Mutations in a nanobody modelled against a YlxR domain-containing protein

The target is a YlxR domain-containing protein from [Eubacterium] infirmum, or possibly one domain of it.

Target sequence: MSKEKPMRRCIACMESKAQDELFRLVDEGETISFDFTRRKAGRGAYVCKCKDCFDRACNKRAFERVFKRKISQANIEMLRGEFDAKIQV

Starting nanobody (VHH), numbered sequentially along the chain: QVQLVESGGGLVQAGGSLRLSCTASGRTISNYFMAWFRQAPGKEREFLATVTPSGDEAYYMDSVKGRFTISRDKGKNTVYLQMDSLKPEDTAVYYCTAEGESPYSRRYWGQGTQVTVSS

The two are predicted to dock like this:
Amino acid sequence: MSKEKPMRRCIACMESKAQDELFRLVDEGETISFDFTRRKAGRGAYVCKCKDCFDRACNKRAFERVFKRKISQANIEMLRGEFDAKIQV
Amino acid sequence: QVQLVESGGGLVQAGGSLRLSCTASGRTISNYFMAWFRQAPGKEREFLATVTPSGDEAYYMDSVKGRFTISRDKGKNTVYLQMDSLKPEDTAVYYCTAEGESPYSRRYWGQGTQVTVSS
């Protein structure tokens, strides 16, 4: 019997993937932040661990669509900095 | 092509301060977000702070908020990181970066400057 990993849909490419292929984001009220340890409470959104998906999410305002609010440019740049630190180039 | 050169690194006692500078050449960085990252041996690279092209807004990660200040000179191709209340944990190579406002813009990286904080 194969073990089934939880599947989540990337907000950028809309493909379902195992959670270990995705970064989780949460709305903490003041800011949207990454949840690398999966300890943050709240509704999660997911994006592939690839720069193209992250850039597409920014370009299409996917974070604003999913979290149903405006997200400041400073918050987006914080997310981009954290993403770029985690993605090995 | 943008070339970024960091300076101001060195050895400092815990509780001390350092000011890092980053100068761009090859083209102006007036329309770029400027940011600082760091990486200690055996650890993942860490984003620290960013400042808008205008210099009017800056954003900090919690690990450095209140201790570090990023700034840039209006009309100059220079960005700074003022580091106060330094801790041994701040020991790392510090990198200056530049990235345009486009979602698909590339990030340019400096070669890094070593900061060592002794207890």

Every structure comes from a prediction model, and every effect is computed from the modelled interface rather than measured.

Trial 1 changes the binder's phenylalanine 33 to threonine in CDR1, and predicted affinity decreases. Phe33 packs against the target's Gln73 and Glu77, whereas the shorter threonine only grazes Glu77. The binder's Glu99 also stops packing against target Arg80. In this background, nothing appears to make up for the missing ring.

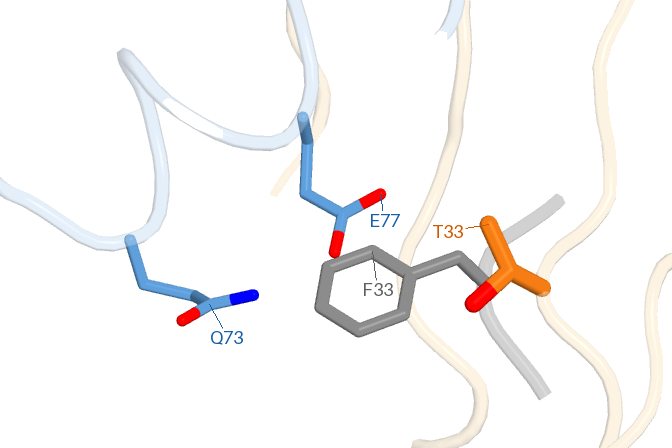
Phenylalanine 33 to threonine beside Gln73 and Glu77, with the old side chain gray, the new one orange and target residues blue. Only one of the repeated predictions is pictured each time, with dashes for its possible hydrogen bonds; the text counts only contacts that most of the models share.

Trial 2 combines phenylalanine 33 to alanine with proline 103 to lysine in CDR3. The pair is computed to be unfavorable. Ala33 still touches the target's Glu77, and the binder's Thr50, Thr52 and Glu57 gain contacts with Glu77 or Ala74. However, Pro103 packs on target Asn59 and forms a backbone hydrogen bond to Arg80, while lysine lacks that bond and only brushes Asp55 and Asn59. This loss may outweigh the gains.

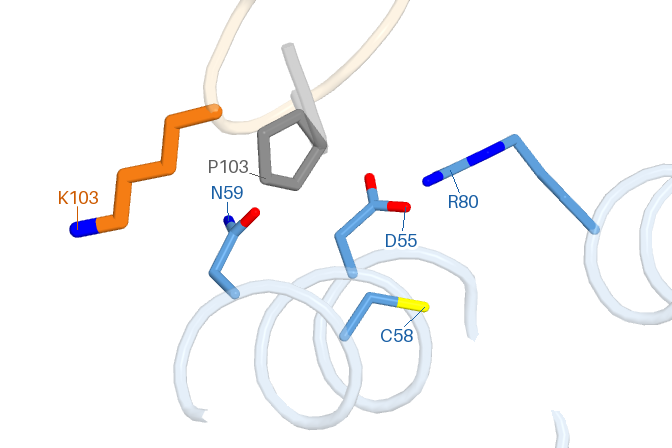
Proline 103 to lysine, with target Asp55, Cys58, Asn59 and Arg80.

With phenylalanine 33 to leucine and arginine 107 to phenylalanine in trial 3, predicted affinity decreases sharply. In the parent sequence, Arg107 of CDR3 forms a salt bridge with the target's Asp84, which an uncharged ring cannot do. The variant has no reliable pose, so its contacts are unknown.

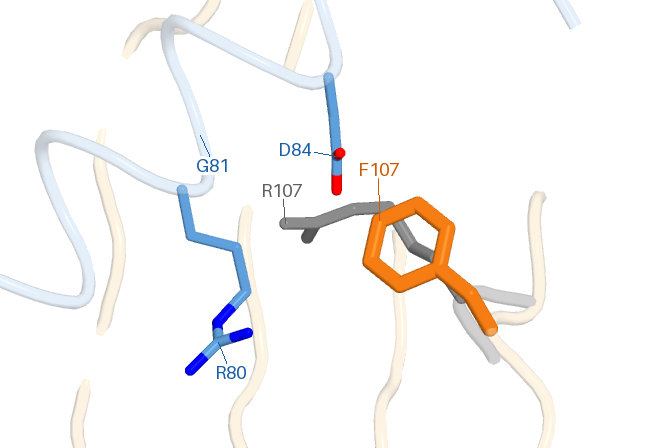
Arginine 107 to phenylalanine near target Arg80, Gly81 and Asp84, with the variant laid onto the parent pose.

Trial 4 makes two CDR2 mutations, threonine 50 to asparagine and tyrosine 59 to threonine, which are computed to be highly unfavorable. Thr50 lies just within reach of the target's Glu77, while Tyr59 covers its Ala74 and Met78. The model cannot place the variant with confidence, but threonine may be too small to cover that nonpolar patch.

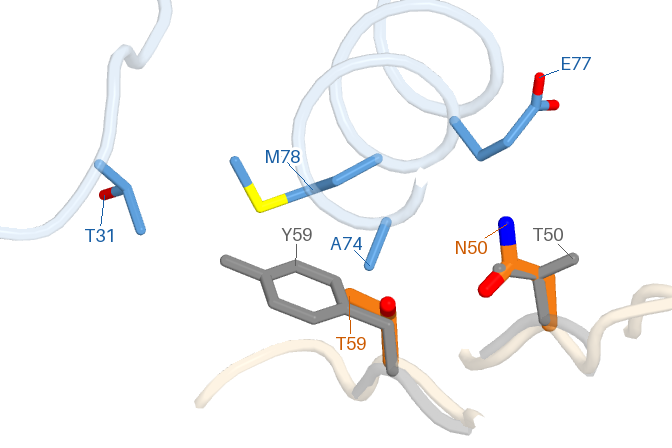
Tyrosine 59 to threonine and threonine 50 to asparagine near target Thr31, Ala74, Glu77 and Met78, laid onto the parent pose.

In trial 5, phenylalanine 33 to histidine accompanies tyrosine 59 to aspartate, and predicted affinity decreases steeply. No dependable pose emerges. Both mutations make a packing residue more polar, and a carboxylate would probably be costly to bury against the target's Ala74 and Met78.

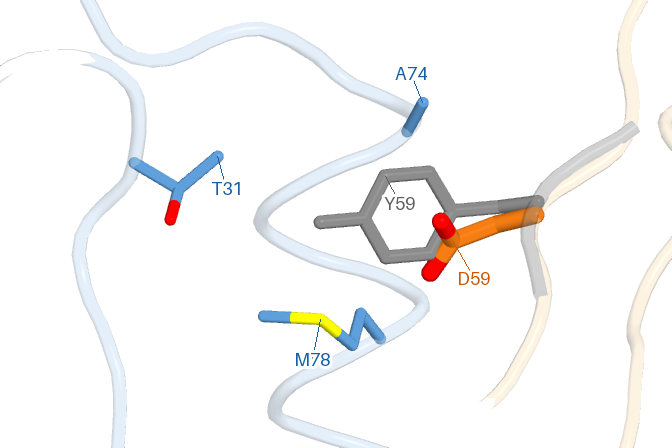
Tyrosine 59 to aspartate near target Thr31, Ala74 and Met78, laid onto the parent pose.

Trial 6 changes glutamate 99 to tryptophan in CDR3, which is computed to be strongly unfavorable. Glu99 forms a salt bridge with the target's Arg80, although it also sits near the like charges of Glu77 and Asp84. The variant's pose is uncertain, but a bulky neutral ring seems poorly suited to such charged surroundings.

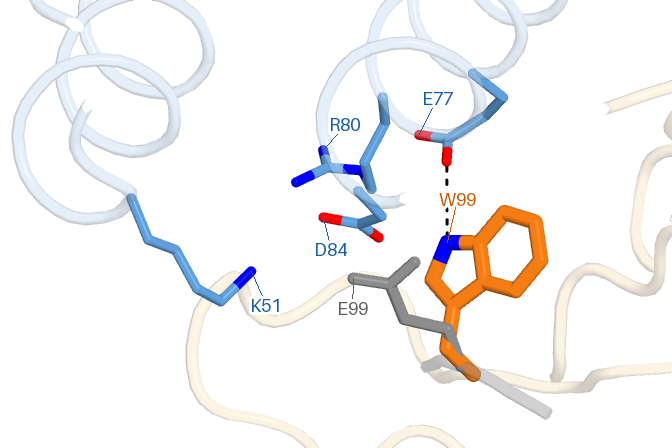
Glutamate 99 to tryptophan, with target Lys51, Glu77, Arg80 and Asp84.

Trial 7 pairs tyrosine 59 to phenylalanine with proline 103 to glutamate. Predicted affinity decreases by a wide margin. Phe59 retains the packing on the target's Ala74 and Met78. Glu103 still touches target Asn59 but loses the backbone hydrogen bond to Arg80, making position 103 the likelier cause.

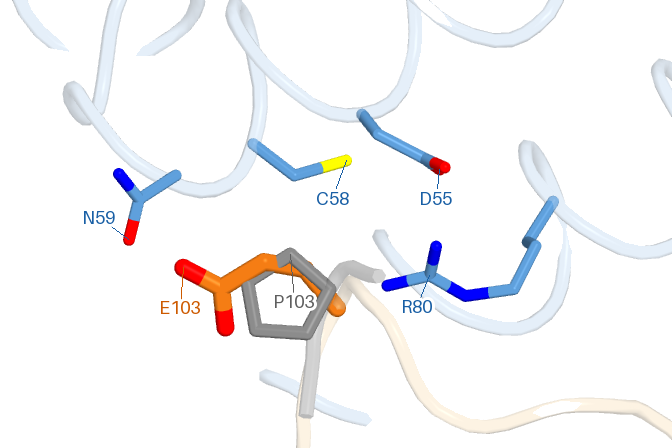
Proline 103 to glutamate, with target Asp55, Cys58, Asn59 and Arg80.

For glutamate 99 to arginine, in trial 8, predicted affinity increases. The salt bridge moves from the target's Arg80 to its Glu77, and Arg99 still packs against Arg80 despite their like charges. The binder's Tyr104 also gains a hydrogen bond to target Asn59. With two acidic neighbors and one basic, this site apparently suits a positive charge better than a negative one. The variant becomes the parent sequence.

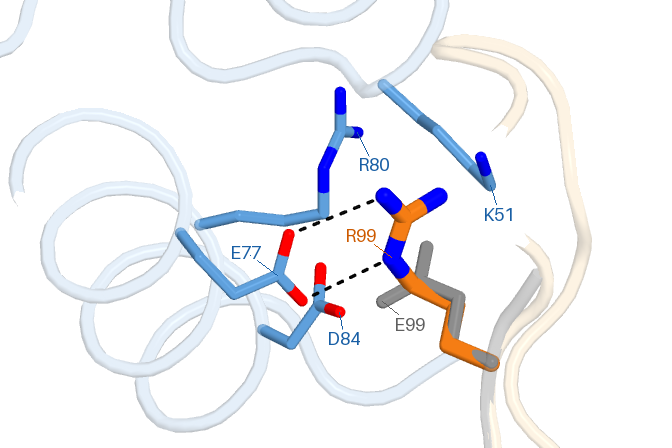
Glutamate 99 to arginine, with target Lys51, Glu77, Arg80 and Asp84.

Trial 9 introduces arginine 99 to serine and tyrosine 104 to aspartate, both in CDR3, and is computed to be unfavorable. The nanobody adopts a different pose, with Ser99 hydrogen bonding to the target's Glu28 and Lys40 in place of the bridge to Glu77. Asp104 makes no lasting contact, whereas the tyrosine packs on target Asp55 and Asn59. Losing both anchors may account for the move.

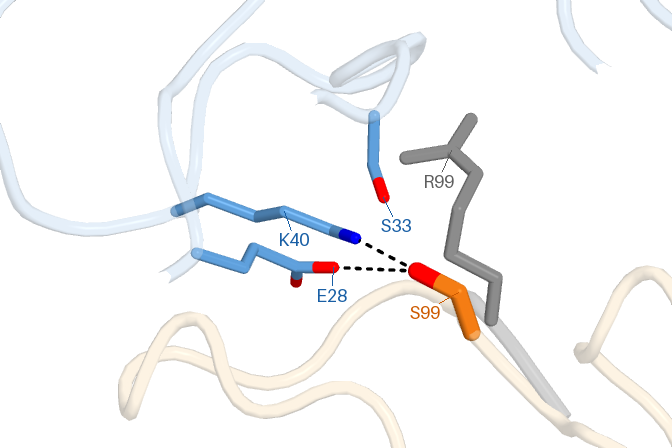
Arginine 99 to serine near target Glu28, Ser33 and Lys40, with the parent laid onto the new pose.

In trial 10, phenylalanine 33 to alanine is combined with tyrosine 59 to phenylalanine, and predicted affinity increases. Ala33 gives up the target's Gln73 but keeps Glu77, while the binder's Thr52 comes to pack on Gln73 and Ala74. Phe59 adds target Thr31 and Asn75 to its contacts with Ala74 and Met78. Trimming these side chains may let CDR2 settle closer, though neither mutation can be credited alone. Both join Arg99 in the parent sequence.

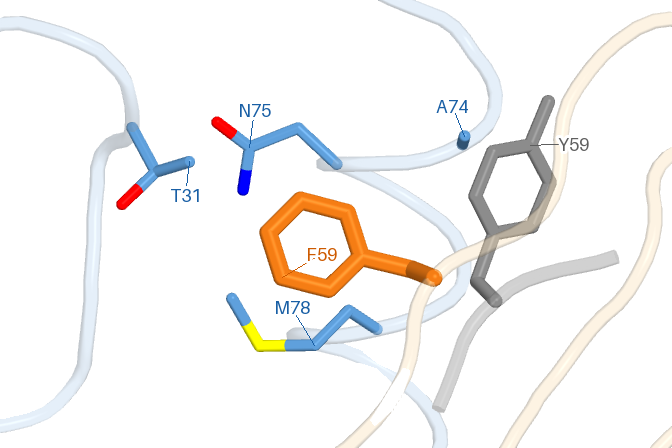
Tyrosine 59 to phenylalanine, with target Thr31, Ala74, Asn75 and Met78.

Trial 11, glutamate 57 to arginine in CDR2, is computed to be unfavorable. Glu57 packs on the target's Ala74 and hydrogen bonds to its backbone, but arginine finds no stable partner. The binder's Ala33 and Thr50 lose contact with Glu77, and Thr52 with Gln73. Its Phe37 and Arg107 gain packing on target Asp84, which apparently does not compensate for the looser CDR2.

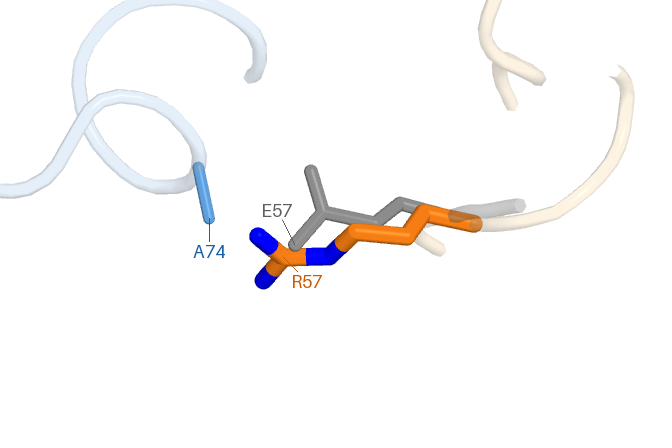
Glutamate 57 to arginine near target Ala74, with the parent laid onto the new pose.

When trial 12 changes proline 103 to tryptophan and tyrosine 104 to serine, predicted affinity decreases. Trp103 keeps the proline's contacts with target Cys58, Asn59 and Arg80, and reaches Ile76 and Glu77 as well. Ser104 only skims Lys51 and Asp55, losing the tyrosine's packing and its hydrogen bond to Asn59. The extra bulk at 103 seems not to replace the ring at 104.

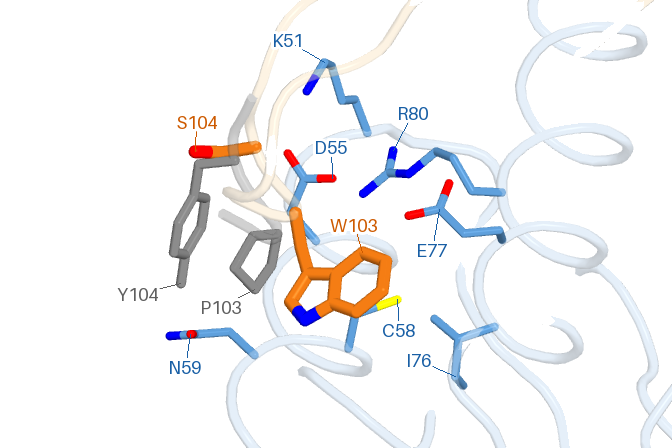
Proline 103 to tryptophan and tyrosine 104 to serine, with target Lys51, Asp55, Cys58, Asn59, Ile76, Glu77 and Arg80.

Trial 13 tests proline 103 to threonine alone, and predicted affinity decreases. Thr103 packs on the target's Asp55 and Asn59 and hydrogen bonds to the latter, but the backbone bond to Arg80 disappears. The binder's Tyr104 also loses its hold on Asn59. The rigid proline may shape the loop so that both residues can engage.

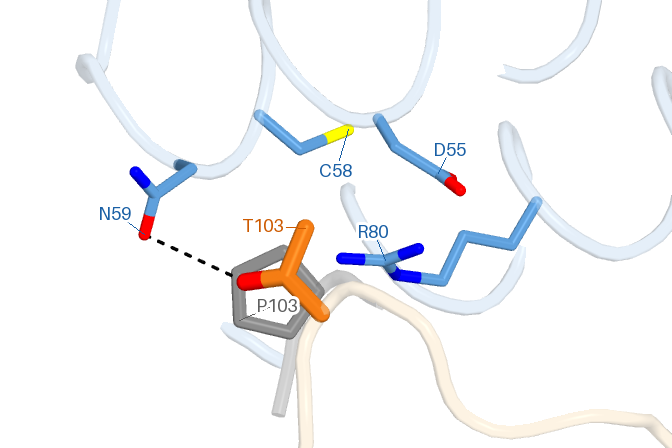
Proline 103 to threonine, with target Asp55, Cys58, Asn59 and Arg80.

Alanine 33 to valine and tyrosine 104 to leucine, in trial 14, are computed to be very unfavorable. Valine packs on the target's Glu77 as alanine does. Leucine, however, scarcely reaches Asp55 and has no hydroxyl to offer target Asn59. This suggests that hydrophobicity alone is insufficient at 104.

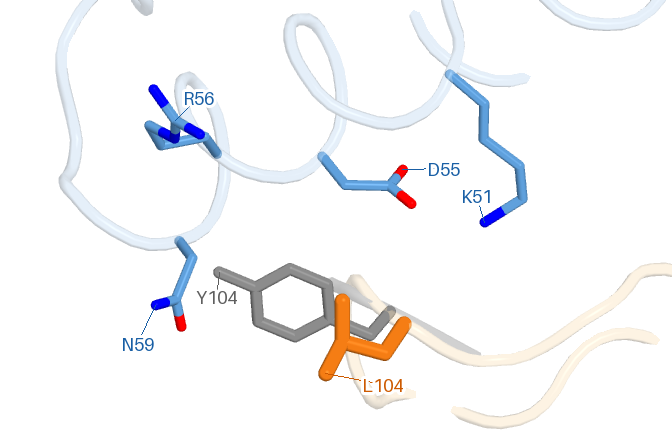
Tyrosine 104 to leucine, with target Lys51, Asp55, Arg56 and Asn59.

Trial 15 changes threonine 52 to isoleucine and phenylalanine 59 to tryptophan, both in CDR2. Predicted affinity is essentially unchanged. Ile52 adds the target's Glu77 to its contacts with Gln73 and Ala74, while Trp59 keeps Thr31, Ala74 and Met78 but loses Asn75. The larger side chains appear to fit without net benefit, and the parent sequence is retained.

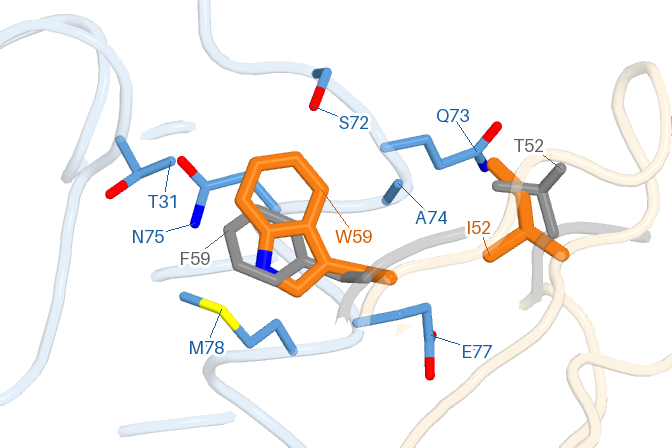
Phenylalanine 59 to tryptophan and threonine 52 to isoleucine, with target Thr31, Ser72, Gln73, Ala74, Asn75, Glu77 and Met78.

Trial 16 combines alanine 33 to threonine with threonine 52 to leucine, and the pair is computed to be favorable. Thr33 has only marginal contact with the target's Glu77, but Leu52 now packs there, keeping Ala74 and releasing Gln73. The binder's Tyr104 gains a backbone hydrogen bond to target Lys51, and Phe37 and Arg107 pack on Asp84. Meanwhile its Thr50, Glu57 and Phe59 lose packing on Glu77, Ala74 and Thr31, respectively. Leucine may supply the cover that Thr33 leaves missing in trial 1, although its effect is not isolated. Both mutations enter the parent sequence.

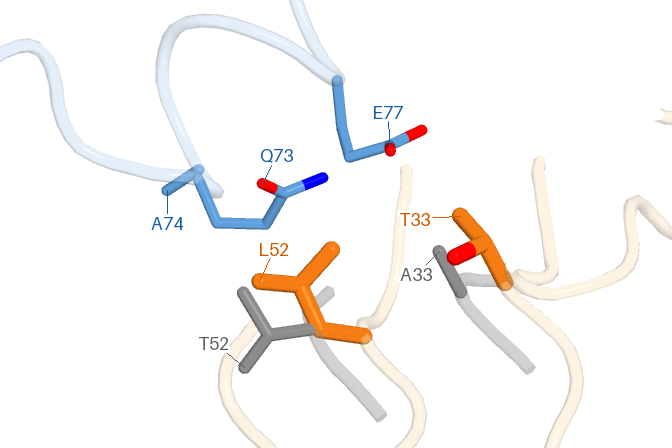
Threonine 52 to leucine and alanine 33 to threonine, with target Gln73, Ala74 and Glu77.

In trial 17, with arginine 99 to glutamine and arginine 107 to glycine, predicted affinity decreases greatly. The two arginines form salt bridges with the target's Glu77 and Asp84, respectively, and neither replacement is charged. No trustworthy pose results, consistent with CDR3 depending on at least one of these bridges.

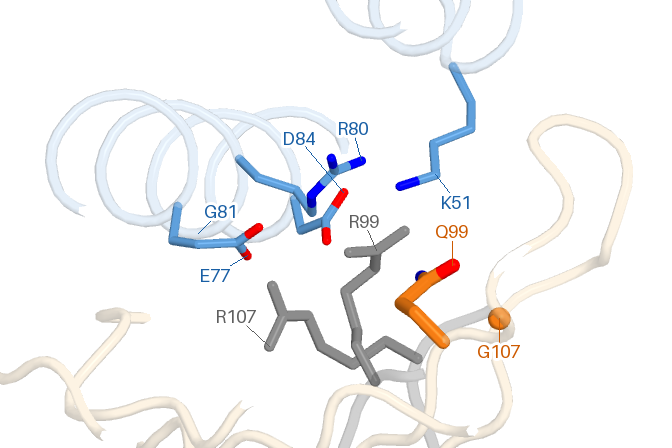
Arginine 99 to glutamine and arginine 107 to glycine, with target Lys51, Glu77, Arg80, Gly81 and Asp84.

Trial 18 makes methionine 34 to valine in CDR1 and phenylalanine 59 to tyrosine, leaving predicted affinity about the same. Neither residue at 34 makes a lasting target contact. The pose changes, however, with Tyr59 on the target's Gly81 and Asp84 instead of Ala74 and Met78. The contacts do not explain why the two arrangements fare alike, and the parent sequence stands.

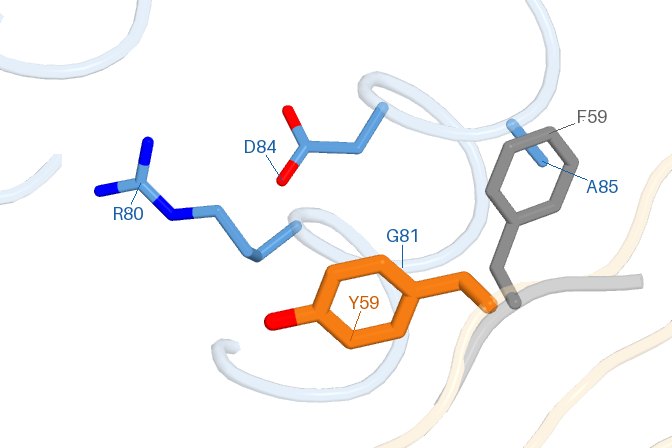
Phenylalanine 59 to tyrosine near target Arg80, Gly81, Asp84 and Ala85, with the parent laid onto the new pose.

The best design is that of trial 16, carrying Thr33, Leu52, Phe59 and Arg99. Its predicted affinity is far higher than that of the starting nanobody, and its interface is modelled with confidence.

Final sequence: QVQLVESGGGLVQAGGSLRLSCTASGRTISNYTMAWFRQAPGKEREFLATVLPSGDEAFYMDSVKGRFTISRDKGKNTVYLQMDSLKPEDTAVYYCTARGESPYSRRYWGQGTQVTVSS

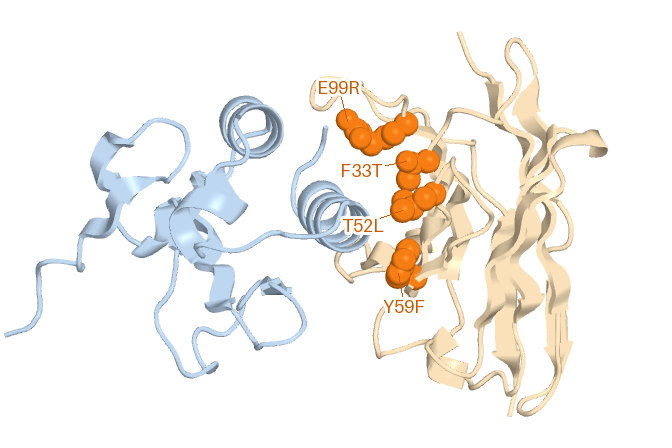
The final complex, with the target pale blue, the binder pale orange and side chains that differ from the start as orange spheres.

The predictions favor a binder that covers the target's helical surface from Ala74 to Lys86 and meets its acidic residues with positive charge. In CDR3, that means Arg99 against target Glu77 and Arg107 against Asp84, with Pro103 and Tyr104 engaging Arg80, Lys51, Asp55 and Asn59. In CDR2, they favor an aromatic ring at 59 over Ala74 and Met78, and leucine at 52 paired with a small residue at 33. The framework adds packing from Phe37, Arg45, Phe47 and Met61 along target Met78 to Ala85, and a salt bridge from Glu44 to Lys86, although none of these positions is varied.

The predictions argue against tryptophan at 99, threonine at 103, arginine at 57, and threonine at 33 without accompanying changes. On the less direct evidence of paired mutations, they also disfavor other replacements of Pro103, loss of Tyr104 or either CDR3 arginine, and a small polar or acidic residue at binder position 59.